# Mutating a nanobody against a bacterial nucleotidyl transferase domain

The target is a bacterial polymerase nucleotidyl transferase domain-containing protein.

Target sequence: MKSEELNVFRKLLAPIFRQKNVIKVVLFGSASRGSLTKKSDLDLMIIKETPKRFFDRYEEFDEIHALIKNRAIDILIYTPEELKNMSHRPFIKRILKEGKSIYEH

Starting nanobody, numbered sequentially along the chain: DVQLVESGGGLVQPGGSLRLSCAASGRTFSDYLMGWFRQAPGKAREFVVAITRRIPLNDAVSLEGRFTISRDNAKNTVYLQINSLRPEDTAVYYCASRPQRPLSGPHKPEEYDYWGQGTLVTVSS

In silico complex, binder last:
Amino acid sequence: MKSEELNVFRKLLAPIFRQKNVIKVVLFGSASRGSLTKKSDLDLMIIKETPKRFFDRYEEFDEIHALIKNRAIDILIYTPEELKNMSHRPFIKRILKEGKSIYEH
Amino acid sequence: DVQLVESGGGLVQPGGSLRLSCAASGRTFSDYLMGWFRQAPGKAREFVVAITRRIPLNDAVSLEGRFTISRDNAKNTVYLQINSLRPEDTAVYYCASRPQRPLSGPHKPEEYDYWGQGTLVTVSS
Repeated sequence: MKSEELNVFRKLLAPIFRQKNVIKVVLFGSASRGSLTKKSDLDLMIIKETPKRFFDRYEEFDEIHALIKNRAIDILIYTPEELKNMSHRPFIKRILKEGKSIYEH
Repeated sequence: DVQLVESGGGLVQPGGSLRLSCAASGRTFSDYLMGWFRQAPGKAREFVVAITRRIPLNDAVSLEGRFTISRDNAKNTVYLQINSLRPEDTAVYYCASRPQRPLSGPHKPEEYDYWGQGTLVTVSS
């Protein structure tokens, strides 16, 4: 991904992540590997403390879809403990190895 | 219309493994969120796992450690790998599809527009 394009997303999304007390966001998939186009999906792993069940977390971040209108957005939302417990899974290993941090508090 | 056909069910021993397949026909497969559900006799239909166009939606603490979803967009097929099978996994397994937006509610069967007929998995006790 070109760093100019990445910085646009960082600036656009950071206020949302700050307001919601997000710990870290990792961009992964084709966008992290320098293939970002105007039509590419935006694959985000959001790390946040929350008591909500895994699938109840998504509504809190629905406003990202309103802010980024011309892309499909895929979101995973994990707590730090959950991510640690899944660190051996191949999909998670790939995200942690190849992903690019776009937000960190 | 989208049509979904599951296959790969059967009788297995505890500790065994199965790979279920869901072949999709009709509209472009890659535009849909795909999910697996199961229904044991006398029980409500239960969410198992889902995958967006690109990423699996895995819960860290549930049965998803034994259940791995994947998709092959070139073959319009979704797979469910089930490992370390237990008698309580005995159920009819259903493939289902829904539009990817909004992302909320992938565990809710009412959010899914198309359903397969199901494939039976029986784990001997």

All structures and binding changes here are computational predictions, and none has been checked by experiment.

## Trial 1: Leu57 to Phe, Arg101 to Leu

With Leu57 to Phe in CDR2 and Arg101 to Leu in CDR3, predicted binding is much weaker than for the starting nanobody, which remains the reference. Originally, Leu57 rests against target Phe55, and Arg101 hydrogen-bonds to the backbone of target Arg71, which a leucine side chain cannot do. The variant has no reliable pose, so the cause is uncertain.

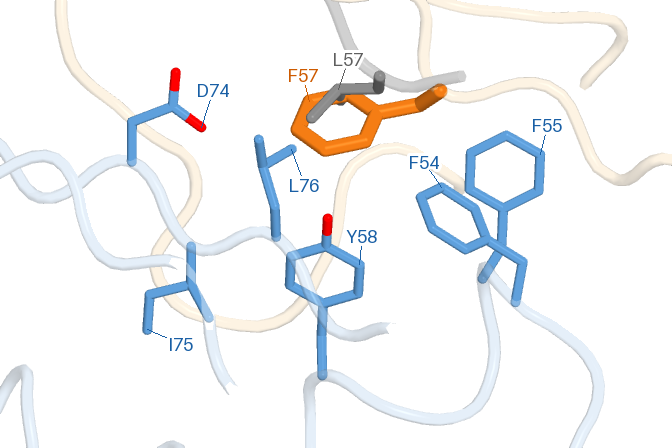
Leu57 to Phe near target Phe54, Phe55 and Tyr58, with the old side chain gray, the new one orange and target residues blue. Only one of the repeated predictions is pictured each time, with dashes for its possible hydrogen bonds; some don't hold up in repeat predictions, and the text doesn't count them.

## Trial 2: Pro102 to Tyr, His107 to Asn

Pro102 to Tyr and His107 to Asn, both in CDR3, are together predicted to be beneficial, and this variant becomes the reference. Pro102 has no lasting contact, whereas tyrosine reaches target His65. Asn107 keeps the contact with target Phe55. Binder Leu103 and Ser104 also gain packing, although Pro56 leaves target Phe91. Broader CDR3 contact may explain the gain, but neither mutation is isolated.

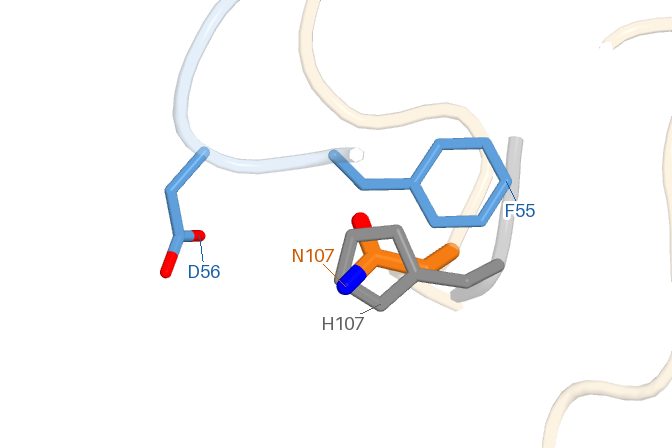
His107 to Asn beside target Phe55 and Asp56.

## Trial 3: Arg54 to Gln, Leu103 to Tyr

Combining Arg54 to Gln in CDR2 with Leu103 to Tyr in CDR3 greatly reduces predicted binding. In the reference, Arg54 forms salt bridges with target Asp41 and Asp43, while Leu103 nestles among target Tyr58, His65, Asp74 and Ile75. Lost charge or added bulk could be responsible, but the variant's placement is too uncertain to tell.

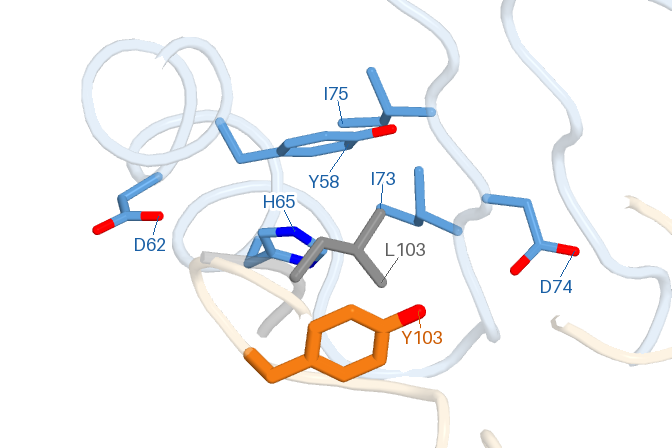
Leu103 to Tyr among target Tyr58, His65, Asp74 and Ile75.

## Trial 4: Arg54 to Ser, Gln100 to Lys

The nanobody carrying Arg54 to Ser and Gln100 to Lys is predicted to bind worse. Serine cannot replace the salt bridges, and lysine alters the CDR3 residue that hydrogen-bonds to target Asp74. No dependable pose emerges, but adding a positive charge elsewhere does not appear to compensate.

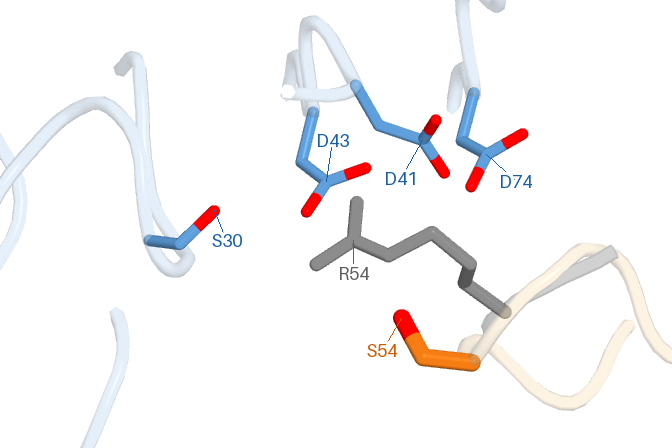
Arg54 to Ser near target Asp41, Asp43 and Asp74.

## Trial 5: Arg53 to Ser, Leu57 to Ile

Predicted binding is far weaker after Arg53 to Ser and Leu57 to Ile in CDR2. Serine gives up Arg53's salt bridge with target Asp41 and its reach to target Ala72. Isoleucine reshapes the side chain against target Phe55. The lost charge is a plausible cause, though the modelled complex is unreliable.

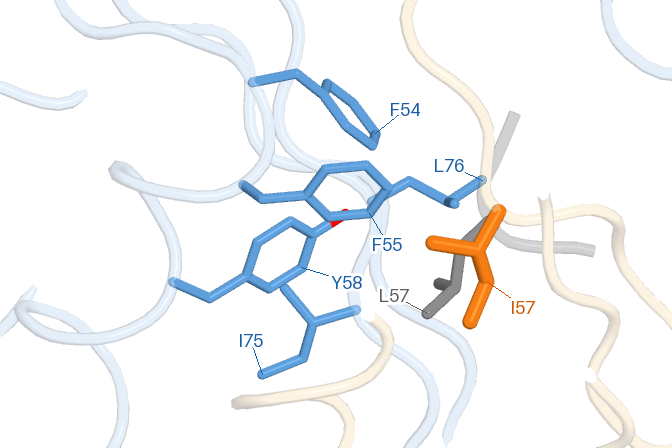
Leu57 to Ile near target Phe54, Phe55 and Tyr58.

## Trial 6: Leu103 to Pro, Ser104 to Arg

Leu103 to Pro with Ser104 to Arg is predicted to be deleterious. Proline trades leucine's broad packing for contact with target Asp62. Ser104 hydrogen-bonds to that aspartate and lies against target Tyr58 and Glu59, whereas arginine only grazes the two acids. New contacts from binder Pro106 and Asn107 apparently cannot make up the loss.

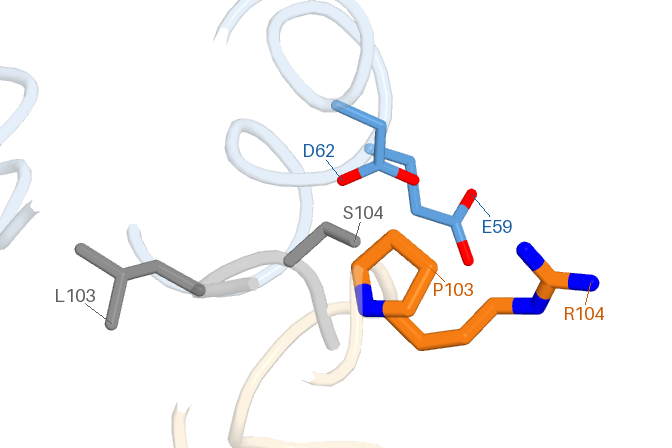
Leu103 to Pro and Ser104 to Arg by target Glu59 and Asp62, with the old binder laid onto the new pose.

## Trial 7: Pro106 to Phe

Pro106 to Phe in CDR3 makes predicted binding much stronger, giving a new reference. Proline contacts target Phe55, while phenylalanine spans Phe54, Phe55 and Tyr58 on the same helix. The large ring probably buries this aromatic patch more completely, outweighing binder Leu57's lost contact with Phe55.

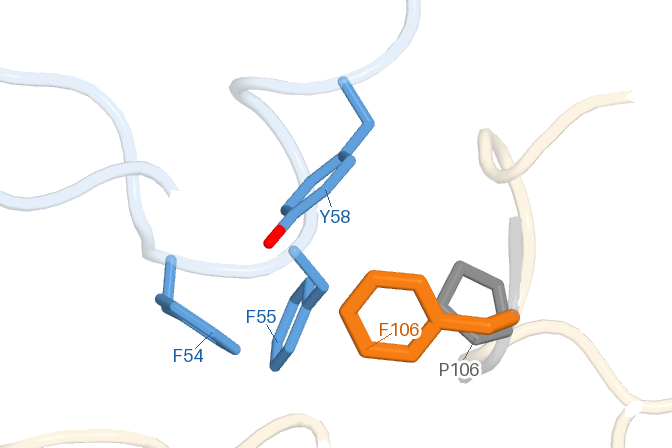
Pro106 to Phe against target Phe54, Phe55 and Tyr58.

## Trial 8: Arg54 to Lys

Arg54 to Lys leaves predicted binding essentially unchanged, and the reference keeps arginine. Lysine preserves the salt bridges with target Asp41 and Asp43 but drops one that arginine now makes with Asp74. This suggests that either positive side chain suffices and that the Asp74 bridge is dispensable.

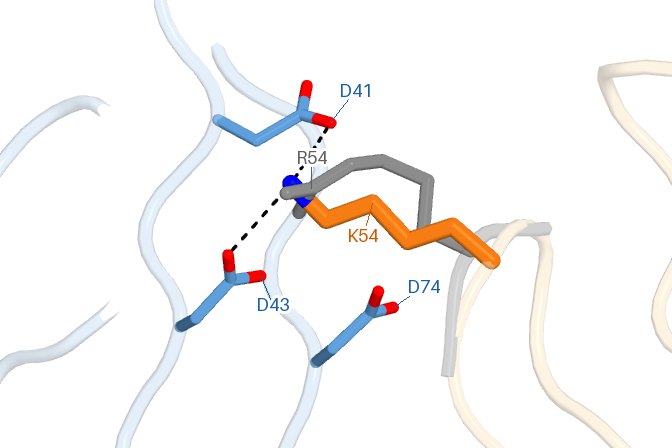
Arg54 to Lys near target Asp41, Asp43 and Asp74.

## Trial 9: Arg54 to Tyr, Pro56 to Ile

With Arg54 to Tyr and Pro56 to Ile, the nanobody is predicted to bind far worse. Tyrosine removes the charge facing the target's aspartates. Pro56 only brushes target Leu76, but its ring may help shape CDR2. The variant cannot be placed reliably, so both explanations are tentative.

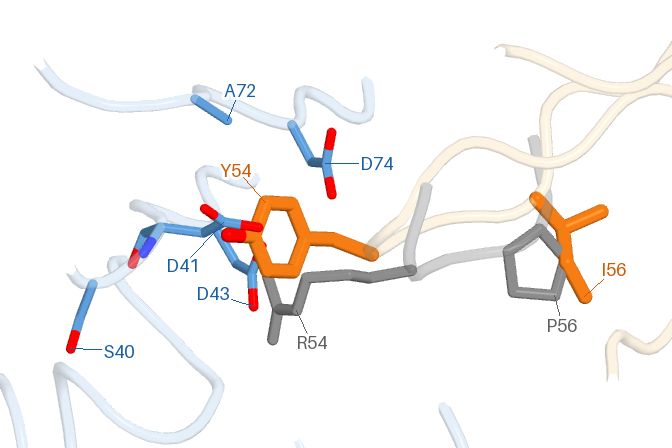
Arg54 to Tyr and Pro56 to Ile near target Asp41, Asp43 and Asp74, with the variant laid onto the reference pose.

## Trial 10: Asp59 to Tyr, Asn107 to Val

Asp59 to Tyr in CDR2 and Asn107 to Val in CDR3 sharply reduce predicted binding. Residue 59 leaves target Phe54 for Phe91 and a backbone hydrogen bond with Arg89, while Val107 stays on target Phe55. Binder Asn58 loses its backbone bond to target Tyr78, and framework Ala60 loses target Glu82. This rearrangement may cost more than the new contacts return.

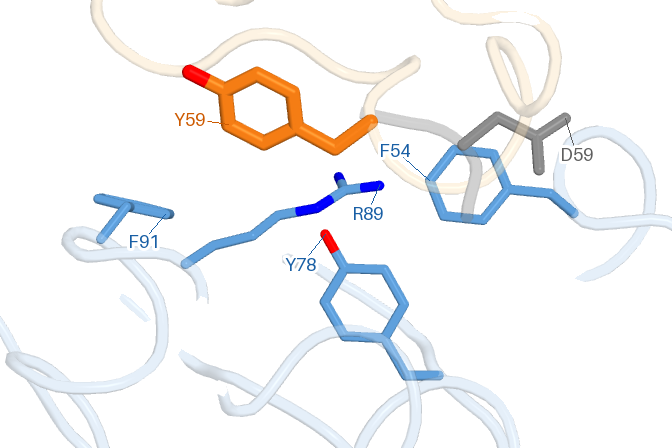
Asp59 to Tyr among target Phe54, Tyr78, Arg89 and Phe91.

## Trial 11: Gln100 to Met, Tyr102 to Gly

Gln100 to Met plus Tyr102 to Gly is predicted to be strongly deleterious. Methionine lacks glutamine's hydrogen bond to target Asp74 and hardly meets the surface. Glycine gives up nearly all of tyrosine's packing on target Asp62 and His65. Either loss could loosen CDR3.

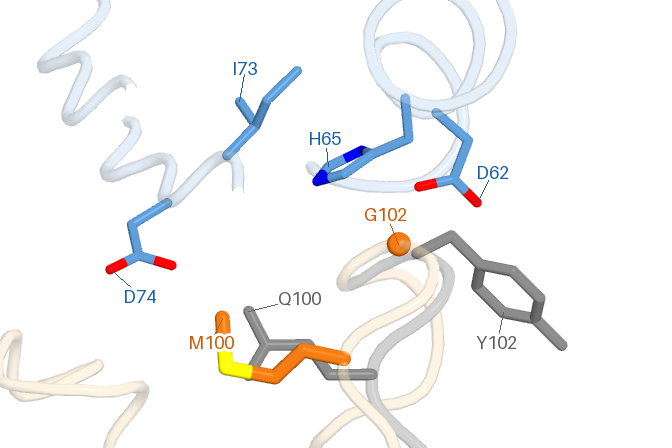
Gln100 to Met and Tyr102 to Gly near target Asp62, His65, Ile73 and Asp74.

## Trial 12: Leu57 to Val, Tyr102 to Lys

Predicted binding is weaker with Leu57 to Val and Tyr102 to Lys. Valine settles against target Phe54 and Tyr58, which leucine only skims in this reference. Lysine keeps contact with target Asp62 but loses His65. The missing ring may be the cost, although valine could also contribute.

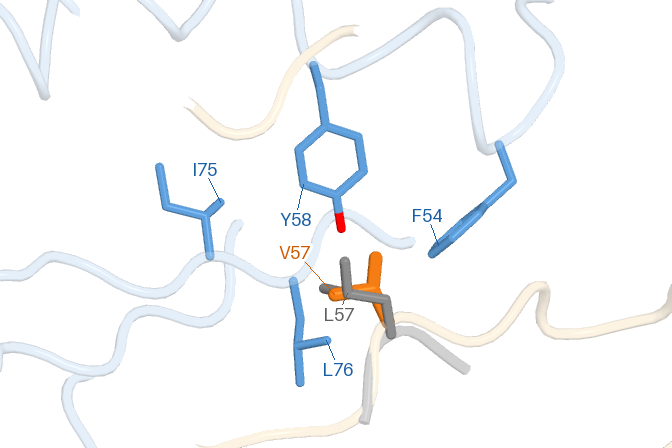
Leu57 to Val near target Phe54, Tyr58, Ile75 and Leu76.

## Trial 13: Ile55 to Met, Pro56 to Phe

The CDR2 pair Ile55 to Met and Pro56 to Phe is predicted to bind much worse. Methionine retains isoleucine's contacts with target Phe28, Asp74 and Leu76 and adds Ile75 and Phe91. Phe56, like proline, scarcely reaches target Leu76. However, binder Asn58 loses its bond to target Tyr78 and Asp59 leaves target Phe54, suggesting a disturbed loop.

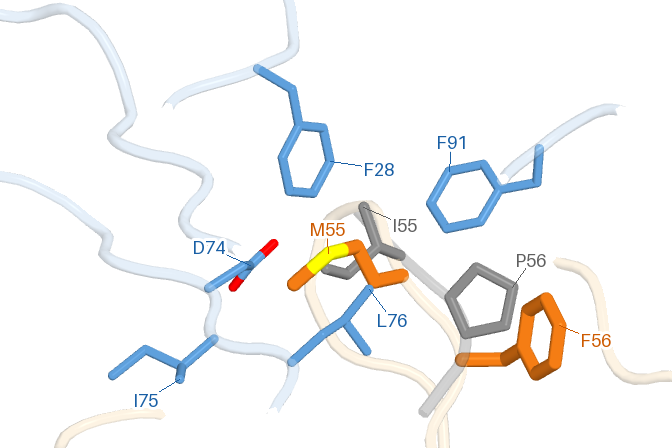
Ile55 to Met and Pro56 to Phe near target Phe28, Leu76 and Phe91.

## Trial 14: Asn58 to His, Tyr102 to Phe

Asn58 to His in CDR2 and Tyr102 to Phe in CDR3 improve predicted binding, and the reference adopts both. His58 keeps the backbone bond to target Tyr78. Phe102 holds target Asp62 and His65 and adds Ala66, so tyrosine's hydroxyl seems unnecessary. Binder Pro56 regains target Phe91, while Arg54 releases target Asp74. Better packing may be responsible, but the credit cannot be divided.

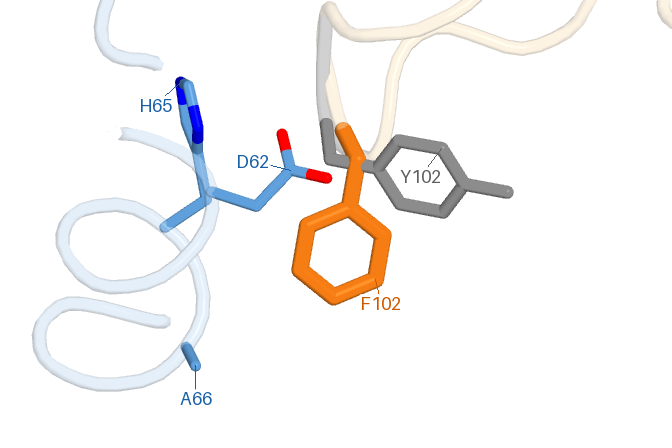
Tyr102 to Phe against target Asp62, His65 and Ala66.

## Trial 15: Asp59 to Met, Phe106 to Leu

After Asp59 to Met and Phe106 to Leu, predicted binding is greatly reduced. Both positions lose target Phe54: Met59 instead makes a backbone bond with target Arg89, and Leu106 covers only target Phe55 and Tyr58. Binder Pro56 and Phe102 also shed contacts. Uncovering part of the aromatic patch probably contributes.

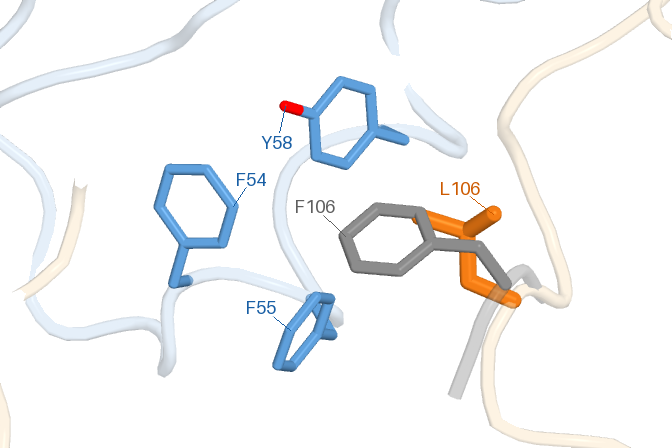
Phe106 to Leu beside target Phe54, Phe55 and Tyr58.

## Trial 16: Thr52 to Val, Leu57 to Tyr

Thr52 to Val and Leu57 to Tyr in CDR2 make predicted binding far weaker. Valine lacks the hydroxyl with which threonine bonds to target Asp74. Tyrosine extends leucine's contact with target Phe54 to Tyr58, Ile75 and Leu76 and bonds to the Ile75 backbone. Yet binder Arg54 loses target Asp41 and His58 loses target Tyr78, so the new contacts may come at the expense of established ones.

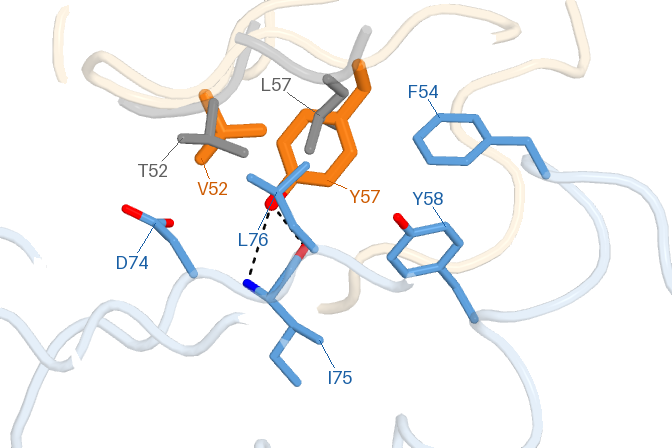
Thr52 to Val and Leu57 to Tyr near target Phe54, Tyr58, Asp74, Ile75 and Leu76.

## The resulting design

The best design is the reference from trial 14, carrying Asn58 to His, Pro102 to Phe, Pro106 to Phe and His107 to Asn. Its interface is modelled with confidence, and it is predicted to bind much better than the starting nanobody.

Final sequence: DVQLVESGGGLVQPGGSLRLSCAASGRTFSDYLMGWFRQAPGKAREFVVAITRRIPLHDAVSLEGRFTISRDNAKNTVYLQINSLRPEDTAVYYCASRPQRFLSGFNKPEEYDYWGQGTLVTVSS

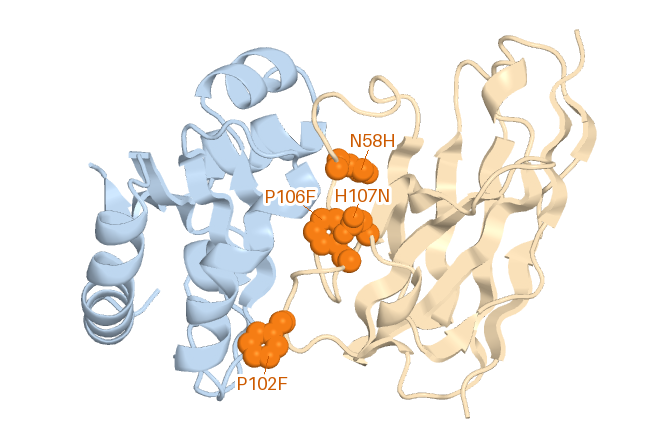
The final complex, with the target pale blue, the binder pale orange and side chains that differ from the start as orange spheres.

## What this target wants from a binder

The predictions favor aromatic rings in CDR3. The clearest case is binder Phe106 over target Phe54, Phe55 and Tyr58, the only gain traced to a single mutation. They also favor phenylalanine or tyrosine at binder position 102 against target His65, next to hydrophobic Leu103 and a small hydrogen-bonding Ser104.

The target's acidic patch appears to need polar partners: Arg53 and either arginine or lysine at binder position 54 for target Asp41 and Asp43, and binder Thr52 and Gln100 for target Asp74. Binder Ile55 supplies hydrophobic packing on target Phe28 and Leu76, and position 58 holds target Tyr78 through a backbone bond with either asparagine or histidine.

The predictions discourage removing those charges and hydrogen bonds, giving up the CDR3 rings, or replacing binder Pro56, Leu57 or Asp59, although all of that evidence comes from paired mutations. Extra contacts at one residue are a poor guide when its neighbors lose theirs.